Recognition of a TetR-family regulator by a helical minibinder

The target was a TetR-family transcriptional regulator from Bradyrhizobium, or possibly one domain of it. Its site combined helical surfaces and loops, with hydrophobic side chains lying among charged ones.

Target sequence: MREAARRAAVSPGAPFRHFPNRDALMAAVAEEAQRRFRAEIEVVLGQIPATDPLARFRAFGLAYLRWAMRNPAHFEIISTGRYFVHGSSAELTRDNAELVALTERMLADAAAQGLLRSTDLKRIQIAGRALVYGFARMNLDGHFPRWGVDEDEVERMAEEVIDLFIAGIAKPAP

Starting binder, 64 residues: MTKYEKMAKKLVKAVDKKYDSIPKDDRLSKIELIEALADLYEELENDLLKQTAYMLVMRITKKM

Predicted starting complex, target first:
Amino acid sequence: MREAARRAAVSPGAPFRHFPNRDALMAAVAEEAQRRFRAEIEVVLGQIPATDPLARFRAFGLAYLRWAMRNPAHFEIISTGRYFVHGSSAELTRDNAELVALTERMLADAAAQGLLRSTDLKRIQIAGRALVYGFARMNLDGHFPRWGVDEDEVERMAEEVIDLFIAGIAKPAP
Amino acid sequence: MTKYEKMAKKLVKAVDKKYDSIPKDDRLSKIELIEALADLYEELENDLLKQTAYMLVMRITKKM
């Protein structure tokens, strides 16, 4: 009641958001970064049929890397947890759980179609997460030039590393 | 849109333009600026100023 009345007195048009403290405002920043990330993922996956789950899994990993490399500030905010209180946003918690469930479903569907060398889906999931997070972090931290990967080669290297991982988990084509 | 909302929007645009005019070596990073504005938001008592700080934070977030 008091907050609604205060907002009406200051802004009779569209309601403005009120935050009780800086941590709530920083959570709203992280929510915006996450919405943009998720929107990019949805666009990419919408282009690949659900009947091709391994292609969707590859596309998710590559979109993650491309998005993180093209949006390093957003990646920093949503990936490190140092800018907002973990668990303070129901939206972030739900969105993260949905992304986890999405990738788990892709791997389960790929296994059910006989597309994978191994049915150890937990290990595959953790390896894939480590790969994309680690690659994106190494790029943000500026490590690749010392390892012989120039800035104009990084996106190509990301695709090659994703393809190496997919080749390692997939059954060979008949 | 209210008179105050229009004034806050004009201020936000002016701050954004000024920030872009400062050489990168002489200015806060966008994340540092967001954090500083969030600290300021908590300290402000005036609702229009809080709204302006919030609008700046979200504009920077959407543009970075």

The starting binder engaged the site mainly through its second and third helices. These covered the target's F16, F19, L25, M26 and V29, met its charged R22, E32 and R36, and reached the region around its A73 and Y83.

All structures and binding effects were computed from models, and none was measured. Each variant was made from, and compared with, the best design so far, called the template. All mutations were in the binder.

1. I31->V with M64->P had a strongly negative predicted effect, and the complex could not be modelled reliably. In the template, I31 lay against the target's A73, E76, I77 and Y83, and the terminal M64 against its A73, H74 and I77. Shortening both side chains may have weakened this shared patch, although the variant's contacts remained unknown.

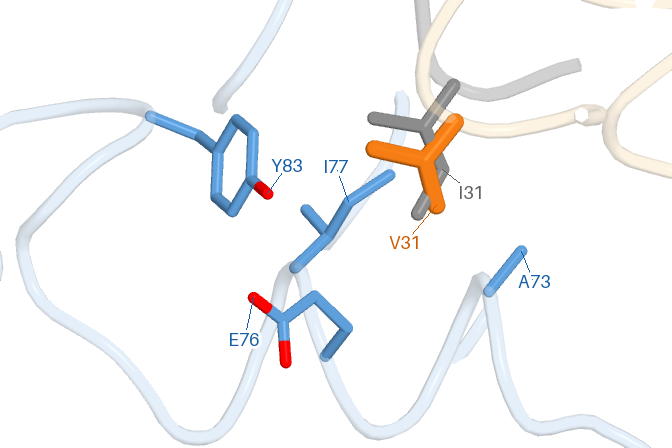
I31->V near the target's A73, E76, I77 and Y83, with the old side chain gray, the new one orange and target residues blue. Only one of the repeated predictions is pictured each time, with dashes for its possible hydrogen bonds; the text follows the consensus of the predictions, so the two can differ.

2. Q51->F with Y54->E greatly increased predicted affinity, and this variant became the template. F51 kept the contact with the target's F16, now pairing aromatic rings. E54 retained the tyrosine's contacts with the target's R17 and F19, added F16, and hydrogen-bonded to the R17 backbone. The binder also shifted, bringing its R27 against the target's P72, A73 and E76. Either mutation, or the resulting shift, could have supplied the gain.

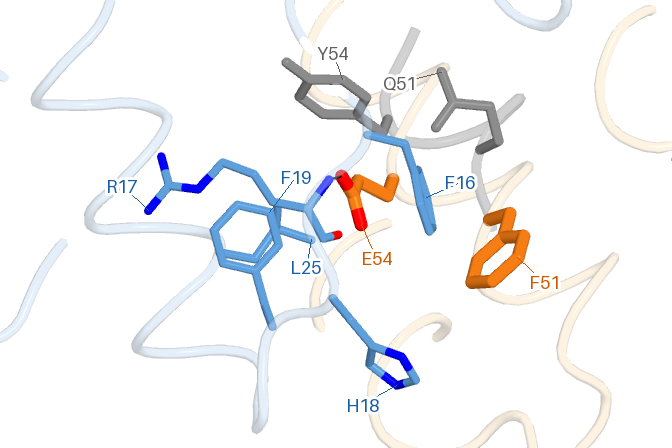
Y54->E and Q51->F beside the target's F16, R17, H18, F19 and L25.

3. With R27->T and M64->Q, computed binding went down. T27 still touched the target's P72, A73 and L140, but lost the arginine's packing and salt bridge with E76, along with its potentially repulsive approach to the target's R137. Q64 kept the target's H74 and released A73. Thinner coverage of this region was a plausible cause, and the template was retained.

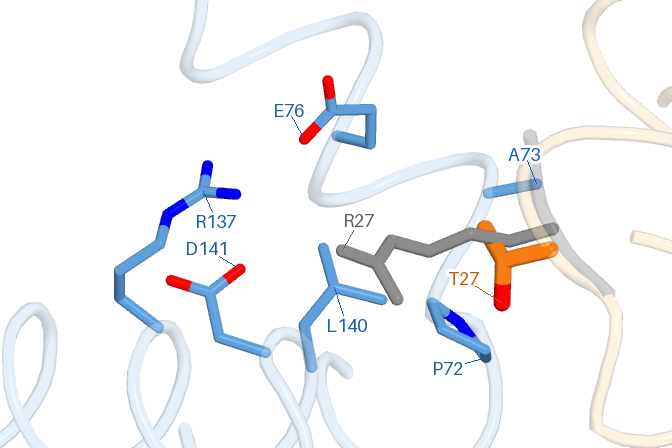
R27->T among the target's P72, A73, E76, R137 and L140.

4. K9->I and E35->D together produced a large predicted loss. I9 found the target's V10, where lysine had made no lasting contact. D35 preserved the salt bridge to the target's R22 but, being a methylene shorter, no longer lay against M26 and Y83. This suggested that the glutamate's reach mattered beyond its charge, though a cost from I9 could not be excluded.

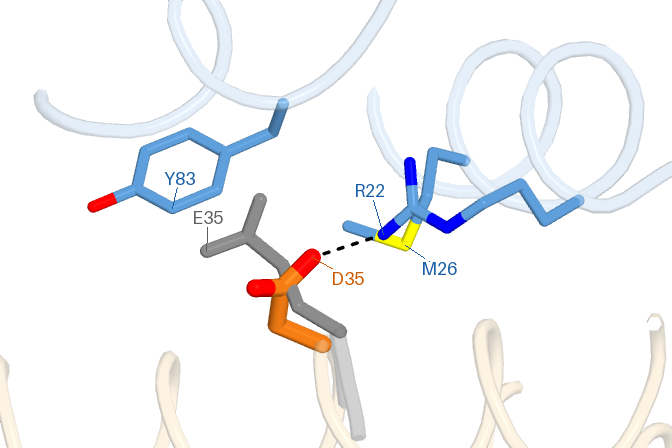
E35->D with the target's R22, M26 and Y83.

5. Predicted affinity fell sharply with E54->Y and M58->N. The restored tyrosine rested on the target's F19 and L25, giving up F16, R17 and the backbone hydrogen bond. M58 had packed against the target's A28 and E32, whereas the short, polar N58 only grazed V29 and E32. The binder's K62 also lost its hold on the target's E32 and its hydrogen bond to R36, so the disruption extended along the third helix.

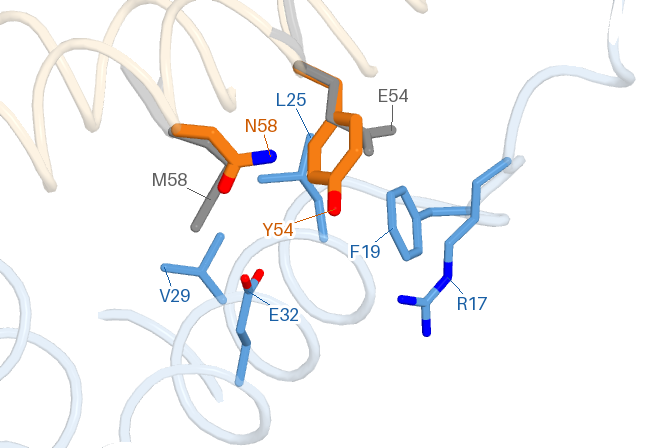
E54->Y and M58->N near the target's R17, F19, L25, V29 and E32, with the old binder superposed on the new pose.

6. For E42->Q with T61->H, the predicted effect was strongly negative. Q42 kept the hydrogen bond to the target's R22 backbone and also touched N21. H61 retained the threonine's contacts and added hydrogen bonds to the target's E32 and H74, but the binder's M58 and K62 both left E32. The bulkier ring may have unsettled its neighbors, and its extra hydrogen bonds did not bring a net benefit.

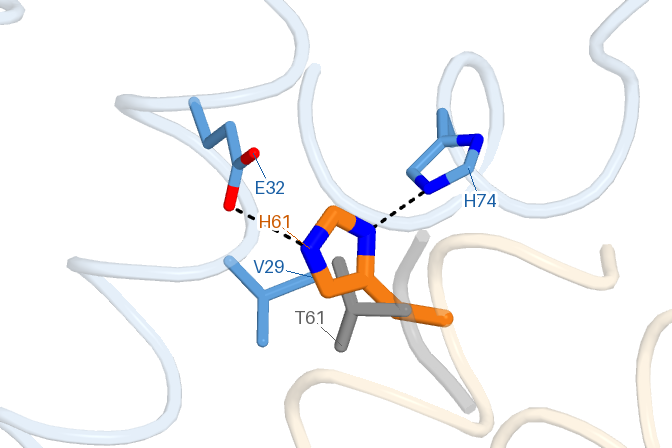
T61->H beside the target's V29, E32 and H74.

7. V57->A and T61->Y sent computed binding steeply down and left the binder's placement uncertain. V57 had covered the target's L25, while T61 sat against its V29 and E32 and made a backbone hydrogen bond with H74. Alanine might have left a gap, and tyrosine might have crowded a space suited to threonine, but neither idea could be checked against a dependable structure.

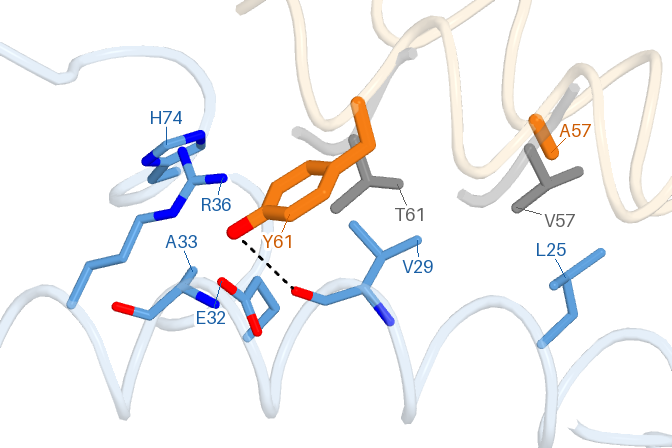
T61->Y and V57->A near the target's L25, V29, E32, R36 and H74.

8. D20->E with R27->P left predicted affinity essentially unchanged, and the template stayed. Neither acid at position 20 touched the target consistently. P27 kept the target's P72 and A73 but lost L140 and the E76 salt bridge, while removing the positive charge near the target's R137. The salt bridge thus appeared dispensable, which also made it a doubtful explanation for the loss in variant 3.

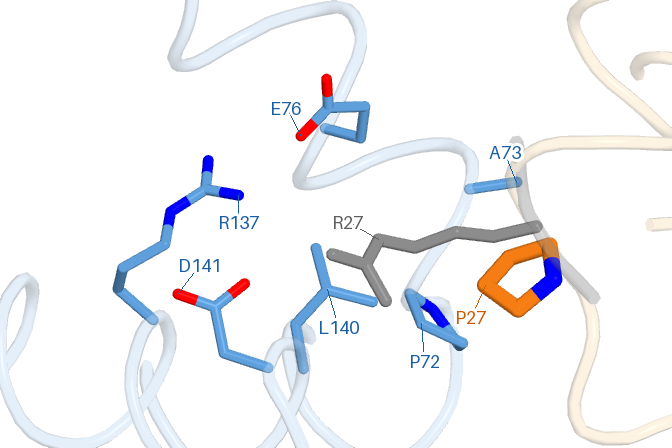
R27->P facing the target's P72, A73, E76, R137 and L140.

9. The predicted effect of F51->Y with M55->R was neutral. Y51 packed against the target's F16 as phenylalanine had, suggesting that either ring could serve. R55 hydrogen-bonded to the backbone of the target's A8 and S11, where methionine had no persistent contact. Such bonds can merely replace bonds to water, and neither mutation was carried forward.

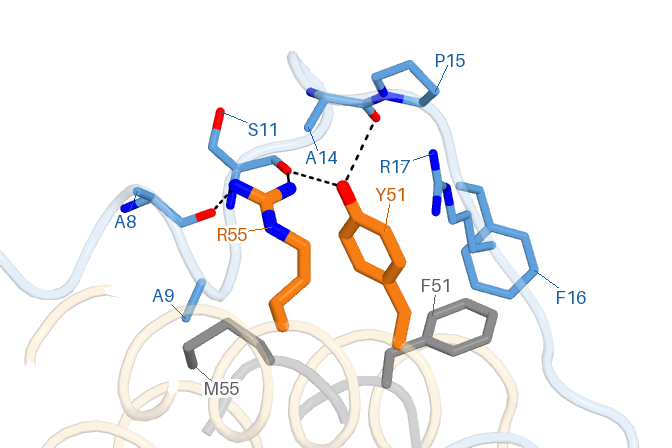
F51->Y and M55->R near the target's A8, S11 and F16.

10. R27->K with L28->I brought a large predicted loss. K27 kept the target's P72, A73 and L140 but no longer engaged E76, while I28 touched E76 as leucine had. Farther away, the binder's E54 lost its packing against the target's R17. Since proline had also abandoned E76 without penalty, these contacts did not readily explain so large a drop.

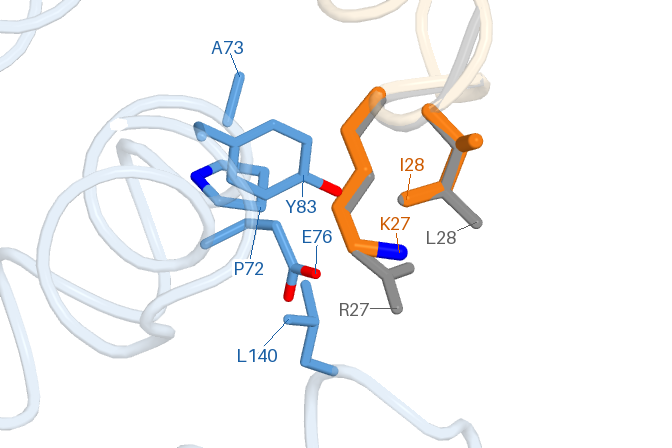
R27->K and L28->I near the target's P72, A73, E76, Y83 and L140, with the old binder superposed on the new pose.

11. With E42->R and M58->A, predicted affinity decreased greatly, and no trustworthy binding mode emerged. E42 had rested against the target's R22 and hydrogen-bonded to its backbone, so an arginine there could have met repulsion. Alanine at position 58 also removed most of the side chain that had covered the target's A28 and E32. Either change might have been responsible.

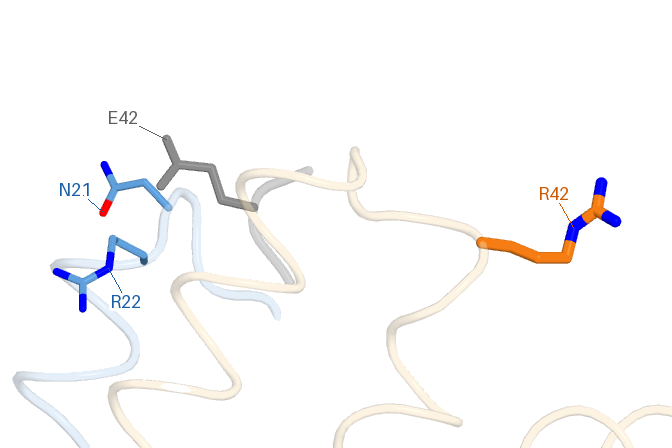
E42->R beside the target's N21 and R22, with the variant superposed on the earlier design's pose.

12. Computed binding held level with L28->M and E42->A, so the template was kept. M28 took over the leucine's contact with the target's E76. A42 still touched the target's R22 without the hydrogen bond to its backbone. Position 42 therefore seemed to need neither that bond nor a negative charge, which pointed tentatively to H61 as the problem in variant 6.

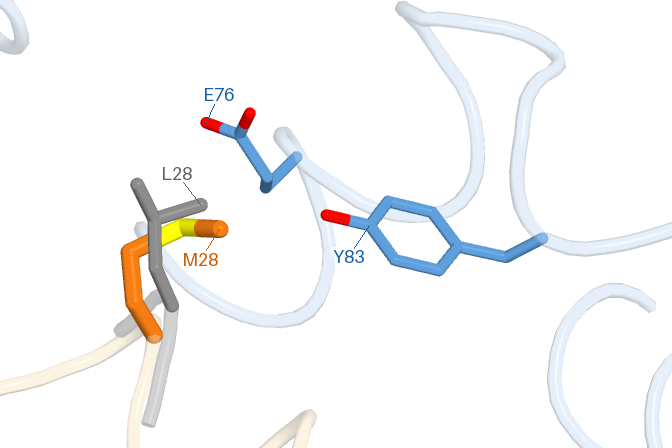
L28->M next to the target's E76 and Y83.

13. R27->Y with M58->F gave a clear predicted gain and became the new template. Y27 covered the target's P72, A73, E76 and L140, as arginine had, but without the salt bridge or a like charge near R137. F58 kept the target's A28 and exchanged E32 for F19, L25 and V29, a hydrophobic surface well suited to an aromatic ring. The gain came even though the binder's K62 lost its contact with the target's E32 and its hydrogen bond to R36. The two rings were not tested separately.

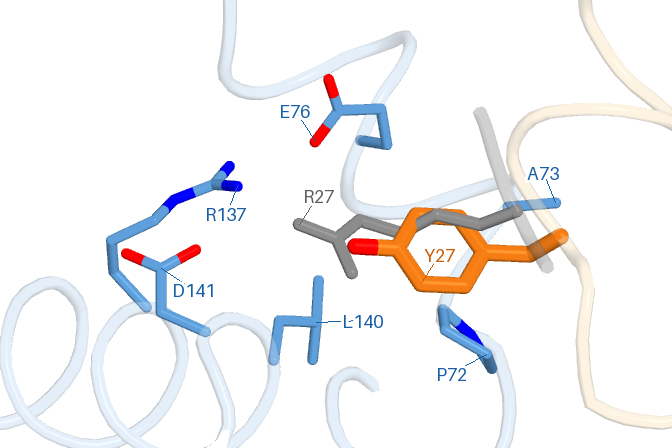
R27->Y among the target's P72, A73, E76, R137 and L140.

14. E5->Q and K62->W made no appreciable difference to predicted affinity and were not adopted. Q5 lost the glutamate's packing against the target's A4, R7 and A8, and its salt bridge with R7. W62 added the target's E32 to the existing R36 contact, while the binder's D47 and L48 let go of the target's M1. These contacts either counted for little or offset one another.

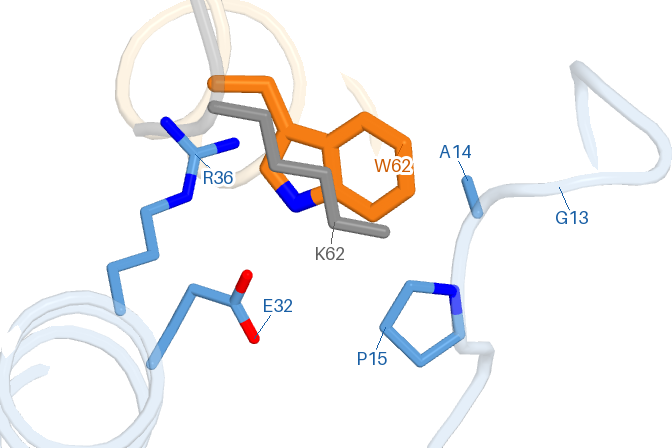
K62->W near the target's E32 and R36.

15. Computed binding went down with L28->A and E35->A. A28 in the binder no longer reached the target's E76. A35 only brushed the target's R22 and M26, losing both the salt bridge and the Y83 contact. The result again fitted a preference for glutamate at position 35, though the loss was milder than in variant 4 and could also have involved position 28.

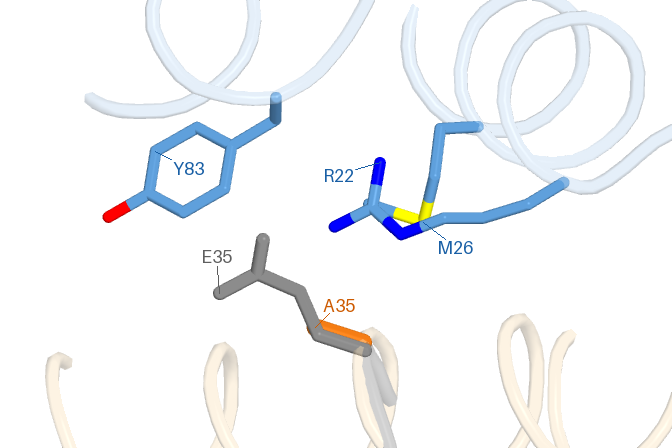
E35->A facing the target's R22, M26 and Y83.

16. The predicted effect of L28->D with E54->Y was strongly negative. D28 lost the contact with the target's E76, and its negative charge may have been unwelcome near that acid. Y54 lay against the target's F16 and F19 but again lost R17 and the hydrogen bond to its backbone. A second large loss with this tyrosine supported a role for E54, although the reversion was never made alone.

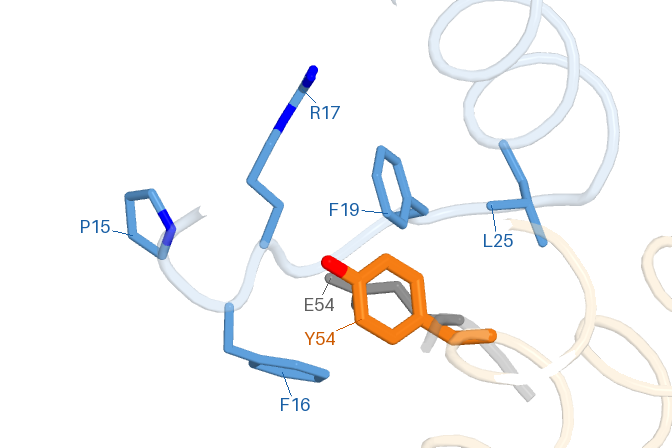
E54->Y beside the target's F16, R17, F19 and L25.

17. V57->I with K62->E yielded neither a predicted gain nor a loss, leaving the template in place. I57 covered the target's L25 as valine had. E62 made only glancing contact with the target's R36 and formed no salt bridge, despite the complementary charge. Together with variant 14, this suggested that position 62 tolerated very different side chains.

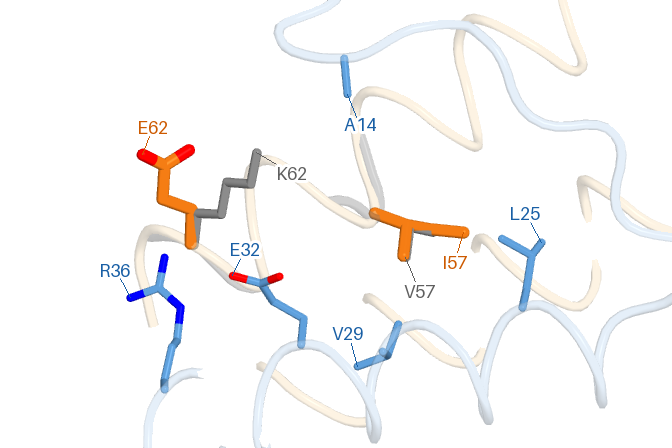
V57->I and K62->E near the target's L25, V29, E32 and R36.

18. Y27->L with E35->S greatly decreased predicted affinity. L27 touched only the target's P72, leaving A73, E76 and L140. S35 replaced the salt bridge to the target's R22 with a hydrogen bond and lost M26 and Y83. Both substitutions reduced coverage, and the second repeated the loss of Y83 packing seen with every replacement of E35.

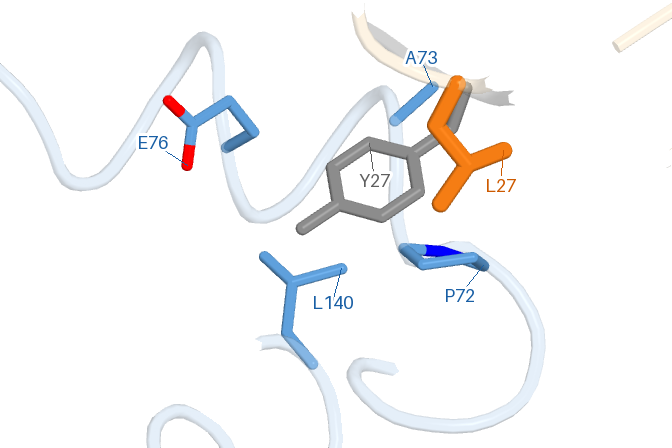
Y27->L near the target's P72, A73, E76 and L140.

The best design overall was variant 13, carrying R27->Y, Q51->F, Y54->E and M58->F. Its predicted binding was far better than that of the starting binder, and its interface was modelled with confidence.

Final binder: MTKYEKMAKKLVKAVDKKYDSIPKDDYLSKIELIEALADLYEELENDLLKFTAEMLVFRITKKM

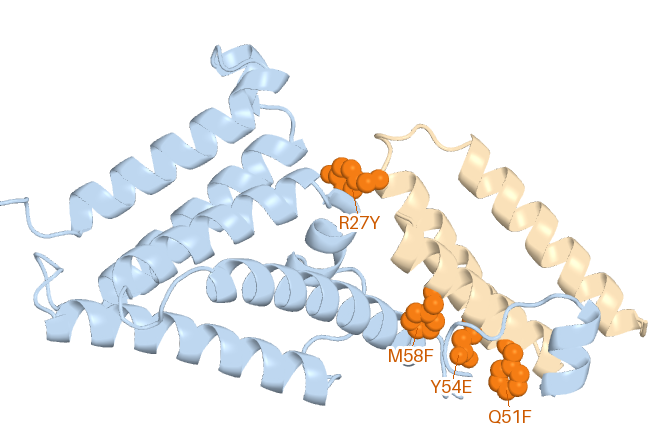
The final complex, with the target pale blue, the binder pale orange and the side chains that differ from the start shown as orange spheres.

Because mutations came in pairs, the preferences at individual positions remained inferences. On the binder's third helix, the predictions favored an aromatic ring at 51 against the target's F16, glutamate at 54 bonded to the target's R17 backbone, and phenylalanine at 58 over the target's F19, L25, A28 and V29. Valine or isoleucine suited position 57, and the compact threonine suited 61.

On the second helix, they favored tyrosine at 27 across the target's P72, A73, E76 and L140, leucine or methionine at 28, and glutamate at 35, long enough to pair with the target's R22 while packing against M26 and Y83. The binder's I31 and M64 were best left in place near the target's A73. Its I34, A38, D39 and Y41 also carried the interface but were never varied.

The predictions argued against shortening E35, restoring tyrosine at 54, placing small residues at 58 or rings at 61, and introducing arginine at 42 or aspartate at 28. Overall, they favored aromatic coverage of the target's hydrophobic surfaces together with glutamates of the right reach, whereas extra hydrogen bonds alone offered little.